The target is an SRPBCC domain-containing protein from a Hyphomonadaceae bacterium, possibly just one domain of it. The site is a mostly hydrophobic loop together with a nearby stretch of helix, and the binder is an antibody Fv. Every structure and effect described here is computed rather than measured.

Target sequence: MIRIETELFISAPPEKVWDVLLDFDKYPEWNPFVFFAQGEKSKGGKLLIKVNSPDGAAKVFNFTVYLNAFEPNKFLAWAGKPLLPWLFSGVHYFRLEKAGDGTLFTHGETFSGLIANMLKKKILRDFPKGYAAMNVALAKRCSG

Starting Fv: VH: DVQLQESGPSLVKPSQTLSLTCSVTGDSISGILWSWIRKFPGNRLEYMGYVFLDGSSGYNPSLKSRISITRDTSKNQYYLDLNSVTTEDTATYYCANIVLGYWGQGTLVTVSA VL: DIVLTQSPATLSVTPGNSVSLSCRASQSIDYYLHWYQQKSHESPRLLIKADNELESGIPSRFSGSGSGTDFTLSINSVETEDFGMYFCQQVLQPPLTFGGGTKLEIK

Folding the sequences together gives this model.
Amino acid sequence: MIRIETELFISAPPEKVWDVLLDFDKYPEWNPFVFFAQGEKSKGGKLLIKVNSPDGAAKVFNFTVYLNAFEPNKFLAWAGKPLLPWLFSGVHYFRLEKAGDGTLFTHGETFSGLIANMLKKKILRDFPKGYAAMNVALAKRCSG
Amino acid sequence: DVQLQESGPSLVKPSQTLSLTCSVTGDSISGILWSWIRKFPGNRLEYMGYVFLDGSSGYNPSLKSRISITRDTSKNQYYLDLNSVTTEDTATYYCANIVLGYWGQGTLVTVSA
Amino acid sequence: DIVLTQSPATLSVTPGNSVSLSCRASQSIDYYLHWYQQKSHESPRLLIKADNELESGIPSRFSGSGSGTDFTLSINSVETEDFGMYFCQQVLQPPLTFGGGTKLEIK
């Protein structure tokens, strides 16, 4: 299993961060990574997302994902339903923890399977950059 | 179109090594995952193992000490070696790409004295 | 290993009637089940992947359903070309085990 995890302190309470994170209709306005999201906001809900390549290439990916976890103000996770999960599986997650008057925002993903293991160096090198860019944009959005 | 074709002996004696070749046309075996599967008399199917994109292999634990799956990307072929065969290894052997859903025609190998 | 049990072992049907074939897994595999057809002297043919996703070129009279441990392949209005063996395979984790098969034969 390969894990990527980024963190950023956001000077806003978890409830505010959550509201911005779940306002999918506004993603095109601020989110440099996931620029489109639409679907059911509940555990097991289906989402259609559009993602810019995390390595900075001018490439867009479309995914159908499902919410593995939906804990208001605390935790959000989604995963695809791969054809062969032992070749490649990923769980993308966001964790909000109250820290004083603000939020410790954690943004990560776990990867597993033969393809993930083969791409381990590329994933560890390149993917955190896209996640960090989203984190910074979220923090900026929450300060307005 | 992708085509897979098995080749090798149809008769092997007990204790010998069964060696088969899968020749692939229409796609590169440097891709994703290429497998060997066998069907016993009585219609039982067994997944034997694979060679993966990076050249590594994975095997069914039931065969782990006897099986080797390798490839030669310059010939676009991959191989099955099954050591120390017995009459219980008599089966139709298939090469397959289960990701793309392609199977070879199968080759019957009989293990008999 | 995950054991797949298919039932019945043999199913006799008159063309035009509908049938259901069962596959039961020894533990939950969610929806990670494939169905194959194998006619005499042919290689296996993938019919359905991920429990209910019909493969391209497969007639719509075939459908899959179920999740977890209990799965069903349904064939509406069986045609003479449908007779042969049917296998389920779990693809959740290696070894990618197969069921024992169901033989579909003319009544």

Numbering runs sequentially along each chain, not by an antibody scheme. The target's loop spans Lys81 to Leu87, and its helix presents Leu114, Ile115 and Met118. Each variant is built on and compared with the working design, meaning the best so far, which is initially the starting Fv.

The first variant combines heavy F52Y and light L96F. Heavy Phe52, in CDR-H2, rests against the target's Leu114 and Ile115, and light Leu96, in CDR-L3, against its Trp86. Given both substitutions, the binder will likely bind far worse. No reliable pose emerges. The added hydroxyl may be unwelcome on a greasy surface, or the new ring may crowd Trp86.

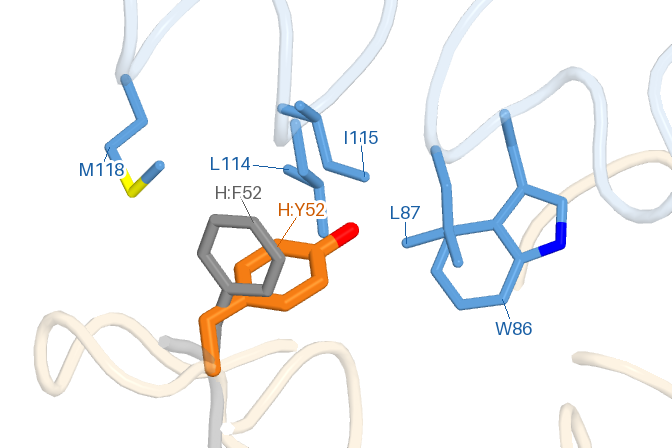
Heavy F52Y overlaid on the earlier pose near target Trp86, Leu87, Leu114, Ile115 and Met118, with the old side chain gray, the new one orange and the target blue. The close-ups each come from a single predicted structure, whose polar contacts are dashed; only those that persist from model to model count as bonds in the text.

Heavy L33I and light L96W replace two leucines that both touch target Trp86, the former from CDR-H1. When they are applied, contact with the target should weaken. The docking becomes uncertain. Either isoleucine's different branching or tryptophan's bulk could spoil the fit.

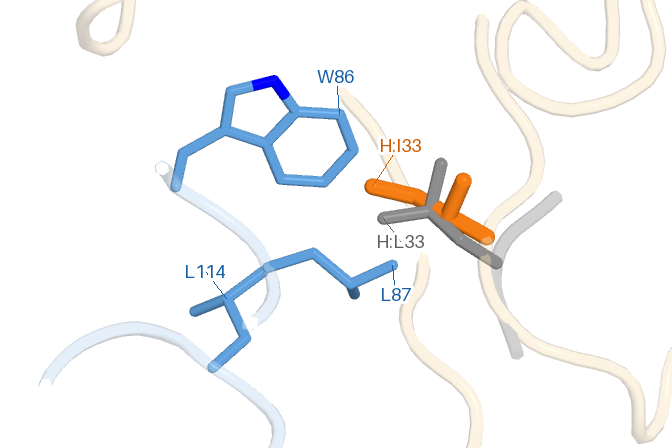
Heavy L33I beside target Trp86, Leu87 and Leu114.

Next come heavy Y50N and light L96P. Heavy Tyr50, in CDR-H2, spans target Trp86 and Leu114, while light Leu96 meets Trp86. When the pair is modeled, the complex is destabilized. Its geometry is unsettled, but both replacements plausibly strip nonpolar surface from around Trp86.

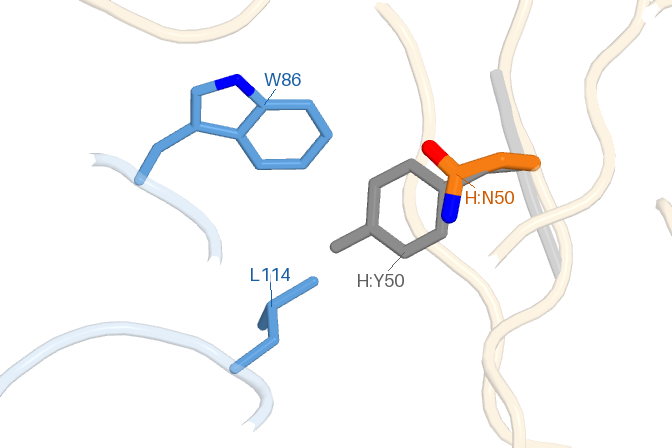
Heavy Y50N overlaid on the earlier pose, with target Trp86 and Leu114.

Heavy D54Q changes a CDR-H2 aspartate lying against target Met118, and light P94Q a CDR-L3 proline against Trp86. If both are made, binding is likely to be comparable, and the working design stays. Light Gln94 still reaches Trp86, while heavy Gln54 has no consistent partner. Unless the effects cancel, the aspartate's contact seems to be worth little.

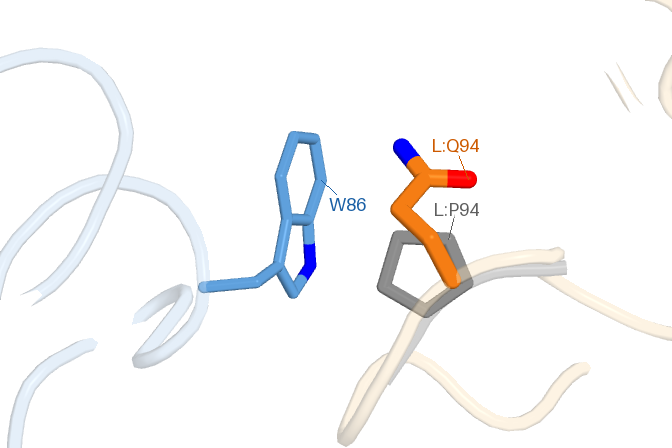
Light P94Q next to target Trp86.

Heavy F52A removes the ring that covers target Leu114 and Ile115, and light L96Y alters the leucine on Trp86. Were the binder to take on both, the predicted result would be a large loss of binding. The model cannot place it with confidence. A cavity at the helix and crowding at the loop are both reasonable suspects.

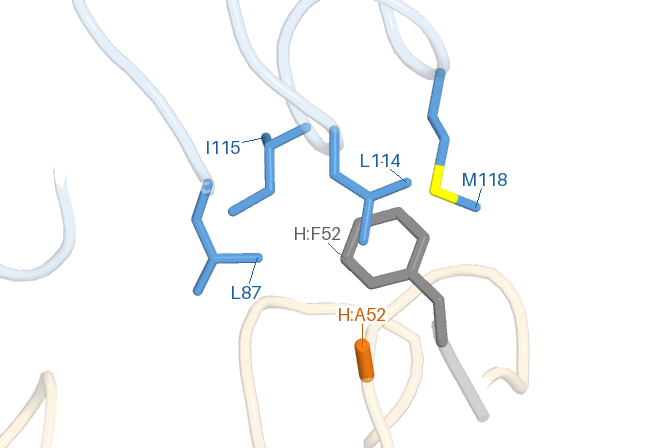
Heavy F52A facing target Leu87, Leu114, Ile115 and Met118.

Heavy L53I is paired with light Y32R. Heavy Leu53, in CDR-H2, touches target Met118, and light Tyr32, in CDR-L1, touches Pro85. On this prediction, the pair makes binding stronger, and both substitutions enter the working design. Heavy Ile53 keeps the Met118 contact. Light Arg32 lies along Leu83 and Pro85 and hydrogen-bonds to the backbone of Pro82 and Leu83, while light Tyr31 gains backbone hydrogen bonds to Lys81, Pro82 and Leu83. Even a greasy loop offers polar backbone groups, and engaging them may explain the gain, though neither substitution is tested alone.

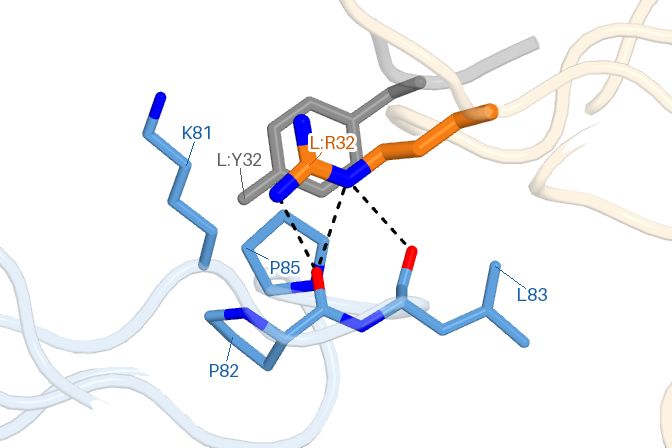
Light Y32R with target Lys81, Pro82, Leu83 and Pro85.

Heavy D54Y, by itself, replaces the aspartate beside target Met118. With it, the binder will likely bind much worse. No dependable pose is found. Since glutamine appeared tolerable here, the ring's bulk is a likelier culprit than the lost charge.

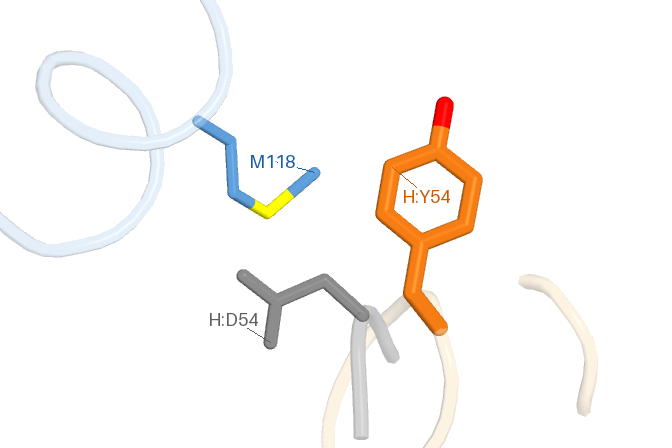
Heavy D54Y near target Met118.

Heavy V99R and light L92K sit in the two CDR3 loops, where heavy Val99 only grazes target Leu84 and light Leu92 leans on Pro85. When they are applied, contact should weaken sharply. The binding mode is left unclear, but these nonpolar target side chains offer nothing to compensate two new charges.

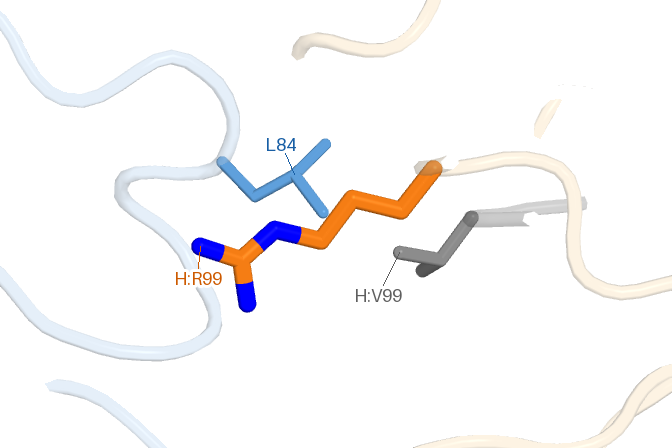
Heavy V99R near target Leu84.

Light L92Y changes only the leucine on target Pro85. When it is modeled, the complex is destabilized. Light Tyr92 still touches Pro85, so the contacts do not explain the drop.

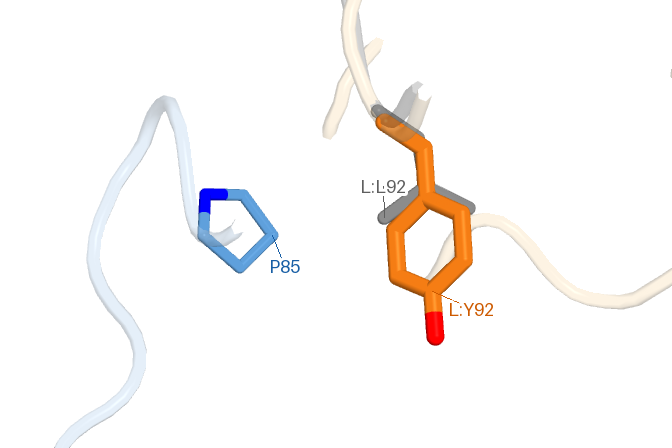
Light L92Y beside target Pro85.

Light V91A trims a CDR-L3 valine that contacts target Leu84 and makes a backbone hydrogen bond to Trp86. If it is made, binding is likely to be poorer. The hydrogen bond survives, but the Leu84 contact goes. Light His34 picks up Leu83, yet light Tyr31 loses its bond to that residue, and heavy Ile32 and Asp54 let go of Ile115 and Met118. The valine's methyl groups apparently help seat the whole Fv.

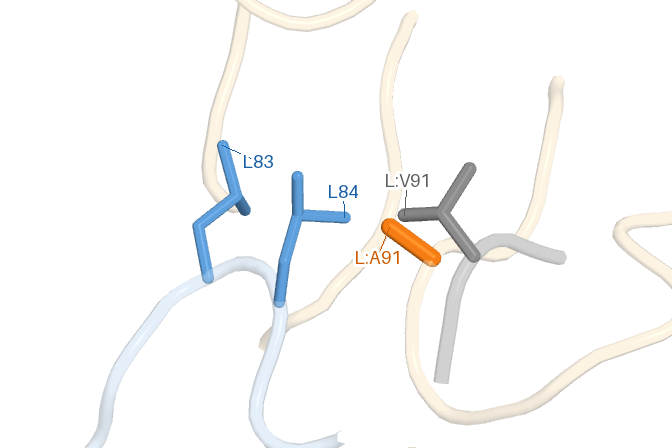
Light V91A with target Leu83 and Leu84.

Heavy D54P returns to the aspartate against target Met118. Were the binder to take it on, the expected result would be a loss of binding. Heavy Pro54 makes no lasting contact. Heavy Ile32 also loses Ile115, heavy Phe52 loses Leu114, and light Arg32 stops packing against Leu83. Glutamine gave up Met118 without evident cost, so proline probably hurts by distorting CDR-H2.

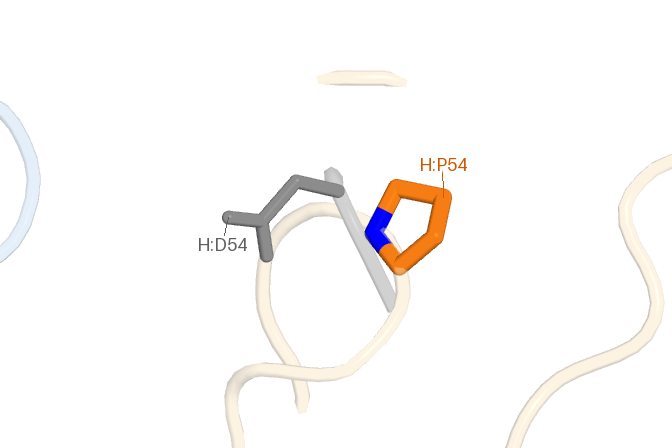
Heavy D54P with the old binder overlaid on the new pose, and no target residue near enough to draw.

Heavy L33F and light P94G both change residues that touch target Trp86. On this prediction, they make binding far weaker. No trustworthy arrangement results. Phenylalanine may overfill its space, or glycine may leave a gap and loosen CDR-L3.

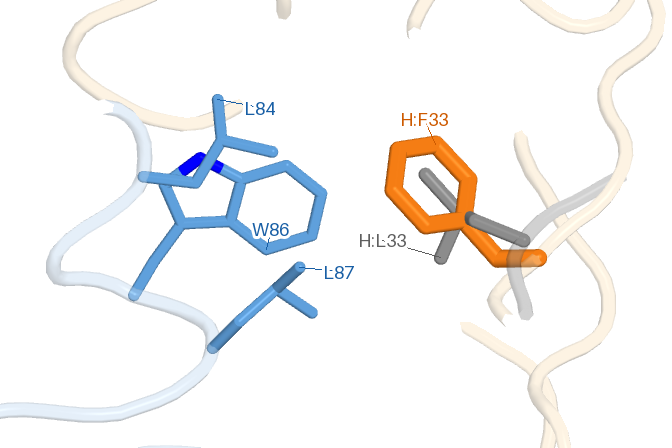
Heavy L33F overlaid on the earlier pose, with target Leu84, Trp86 and Leu87.

Heavy F52Q comes with the reversion light R32Y. Heavy Phe52 now touches target Leu87, Leu114, Ile115 and Met118, and light Arg32 grips the loop at Pro82, Leu83 and Pro85. Given both substitutions, the binder will likely bind far worse. The pose is again doubtful. Losing either the aromatic cover or the arginine's hydrogen bonds could be responsible.

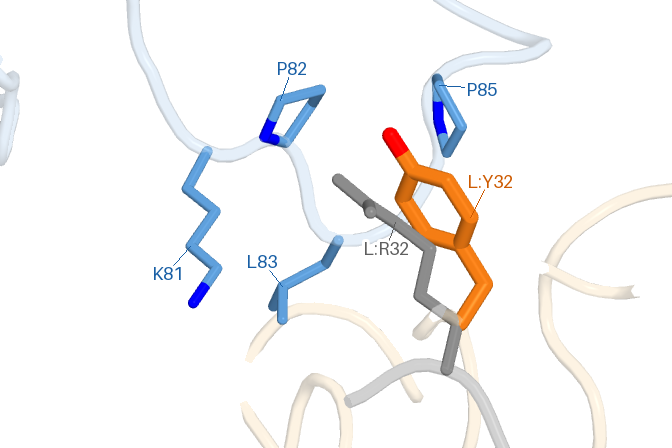
Light R32Y with target Lys81, Pro82, Leu83 and Pro85.

Light P94L alone replaces the proline on target Trp86. When it is applied, contact should strengthen greatly, and it joins the working design. Light Leu94 stays on Trp86, and the surroundings repack: heavy Ile98 reaches Trp86, heavy Ile32 reaches Leu87 and light His34 reaches Leu83, while heavy Tyr50 leaves Trp86 and light Leu92 leaves Pro85. Leucine presumably fits the indole better than proline or the polar glutamine.

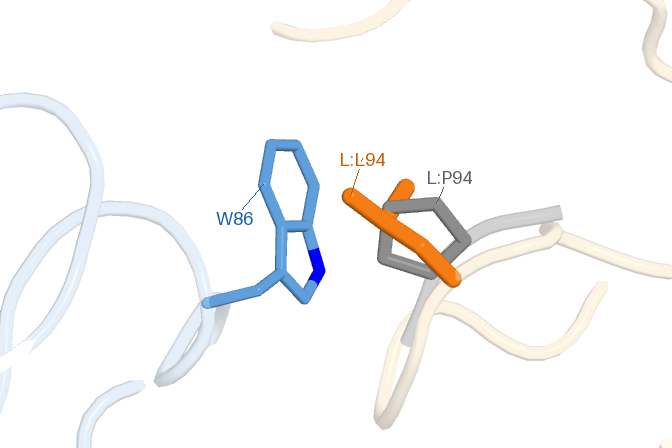
Light P94L against target Trp86.

Heavy F52Y is now combined with light H34F. Heavy Phe52 contacts target Leu87, Leu114, Ile115 and Met118, and light His34, in CDR-L1, contacts Leu83. When the pair is modeled, the complex is strongly destabilized. Heavy Tyr52 keeps only Leu87 and Met118, and light Phe34 finds no stable contact. Heavy Ile98 loses Trp86, although light Leu92 regains Pro85. The hydroxyl may push the ring off part of the helix, but the light substitution could share the blame.

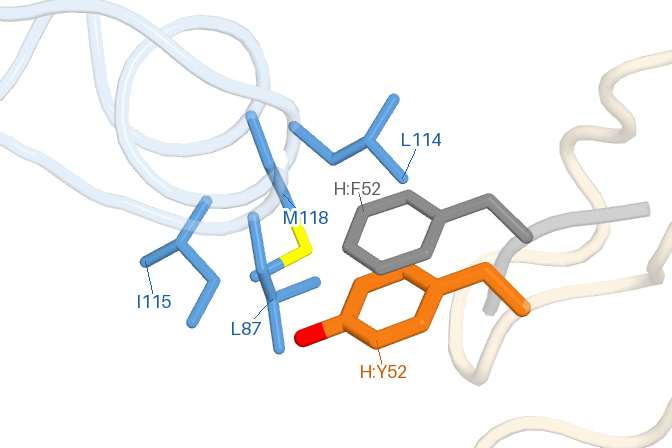
Heavy F52Y with target Leu87, Leu114, Ile115 and Met118.

The best design overall carries heavy L53I, light Y32R and light P94L. It is predicted to bind far better than the starting Fv, with a confidently modeled interface.

Final Fv: VH: DVQLQESGPSLVKPSQTLSLTCSVTGDSISGILWSWIRKFPGNRLEYMGYVFIDGSSGYNPSLKSRISITRDTSKNQYYLDLNSVTTEDTATYYCANIVLGYWGQGTLVTVSA VL: DIVLTQSPATLSVTPGNSVSLSCRASQSIDYRLHWYQQKSHESPRLLIKADNELESGIPSRFSGSGSGTDFTLSINSVETEDFGMYFCQQVLQLPLTFGGGTKLEIK

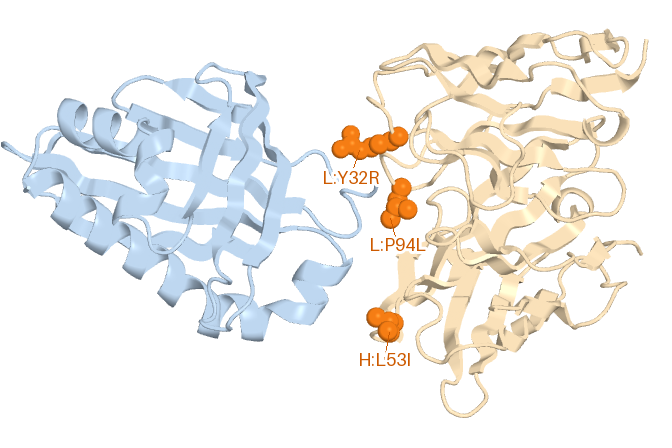
The final complex, with the target pale blue, the binder pale orange and the changed side chains as orange spheres.

The predictions favor aliphatic side chains around the target's Trp86: leucines at heavy 33, light 94 and light 96, plus heavy Ile98. Leucine at light 94 is the clearest single gain. Light 91 prefers valine to alanine, covering Leu83 and Leu84 while its backbone bonds to Trp86.

The start of the target loop suits polar partners. Light Tyr31 and Arg32 hydrogen-bond to its backbone, and light Asp30 forms a salt bridge with Lys81. The helix suits hydrophobic cover from heavy Ile32, Tyr50, Ile53 and especially Phe52. Every variant replacing heavy Phe52 or light Leu96 is predicted to bind worse, though each carries a second substitution.

The modeling argues against tyrosine or proline at heavy 54 and tyrosine at light 92. On the weaker evidence of paired substitutions, it also disfavors aromatic rings at heavy 33 or light 96, and positive charges at heavy 99 or light 92, facing the target's Leu84 and Pro85.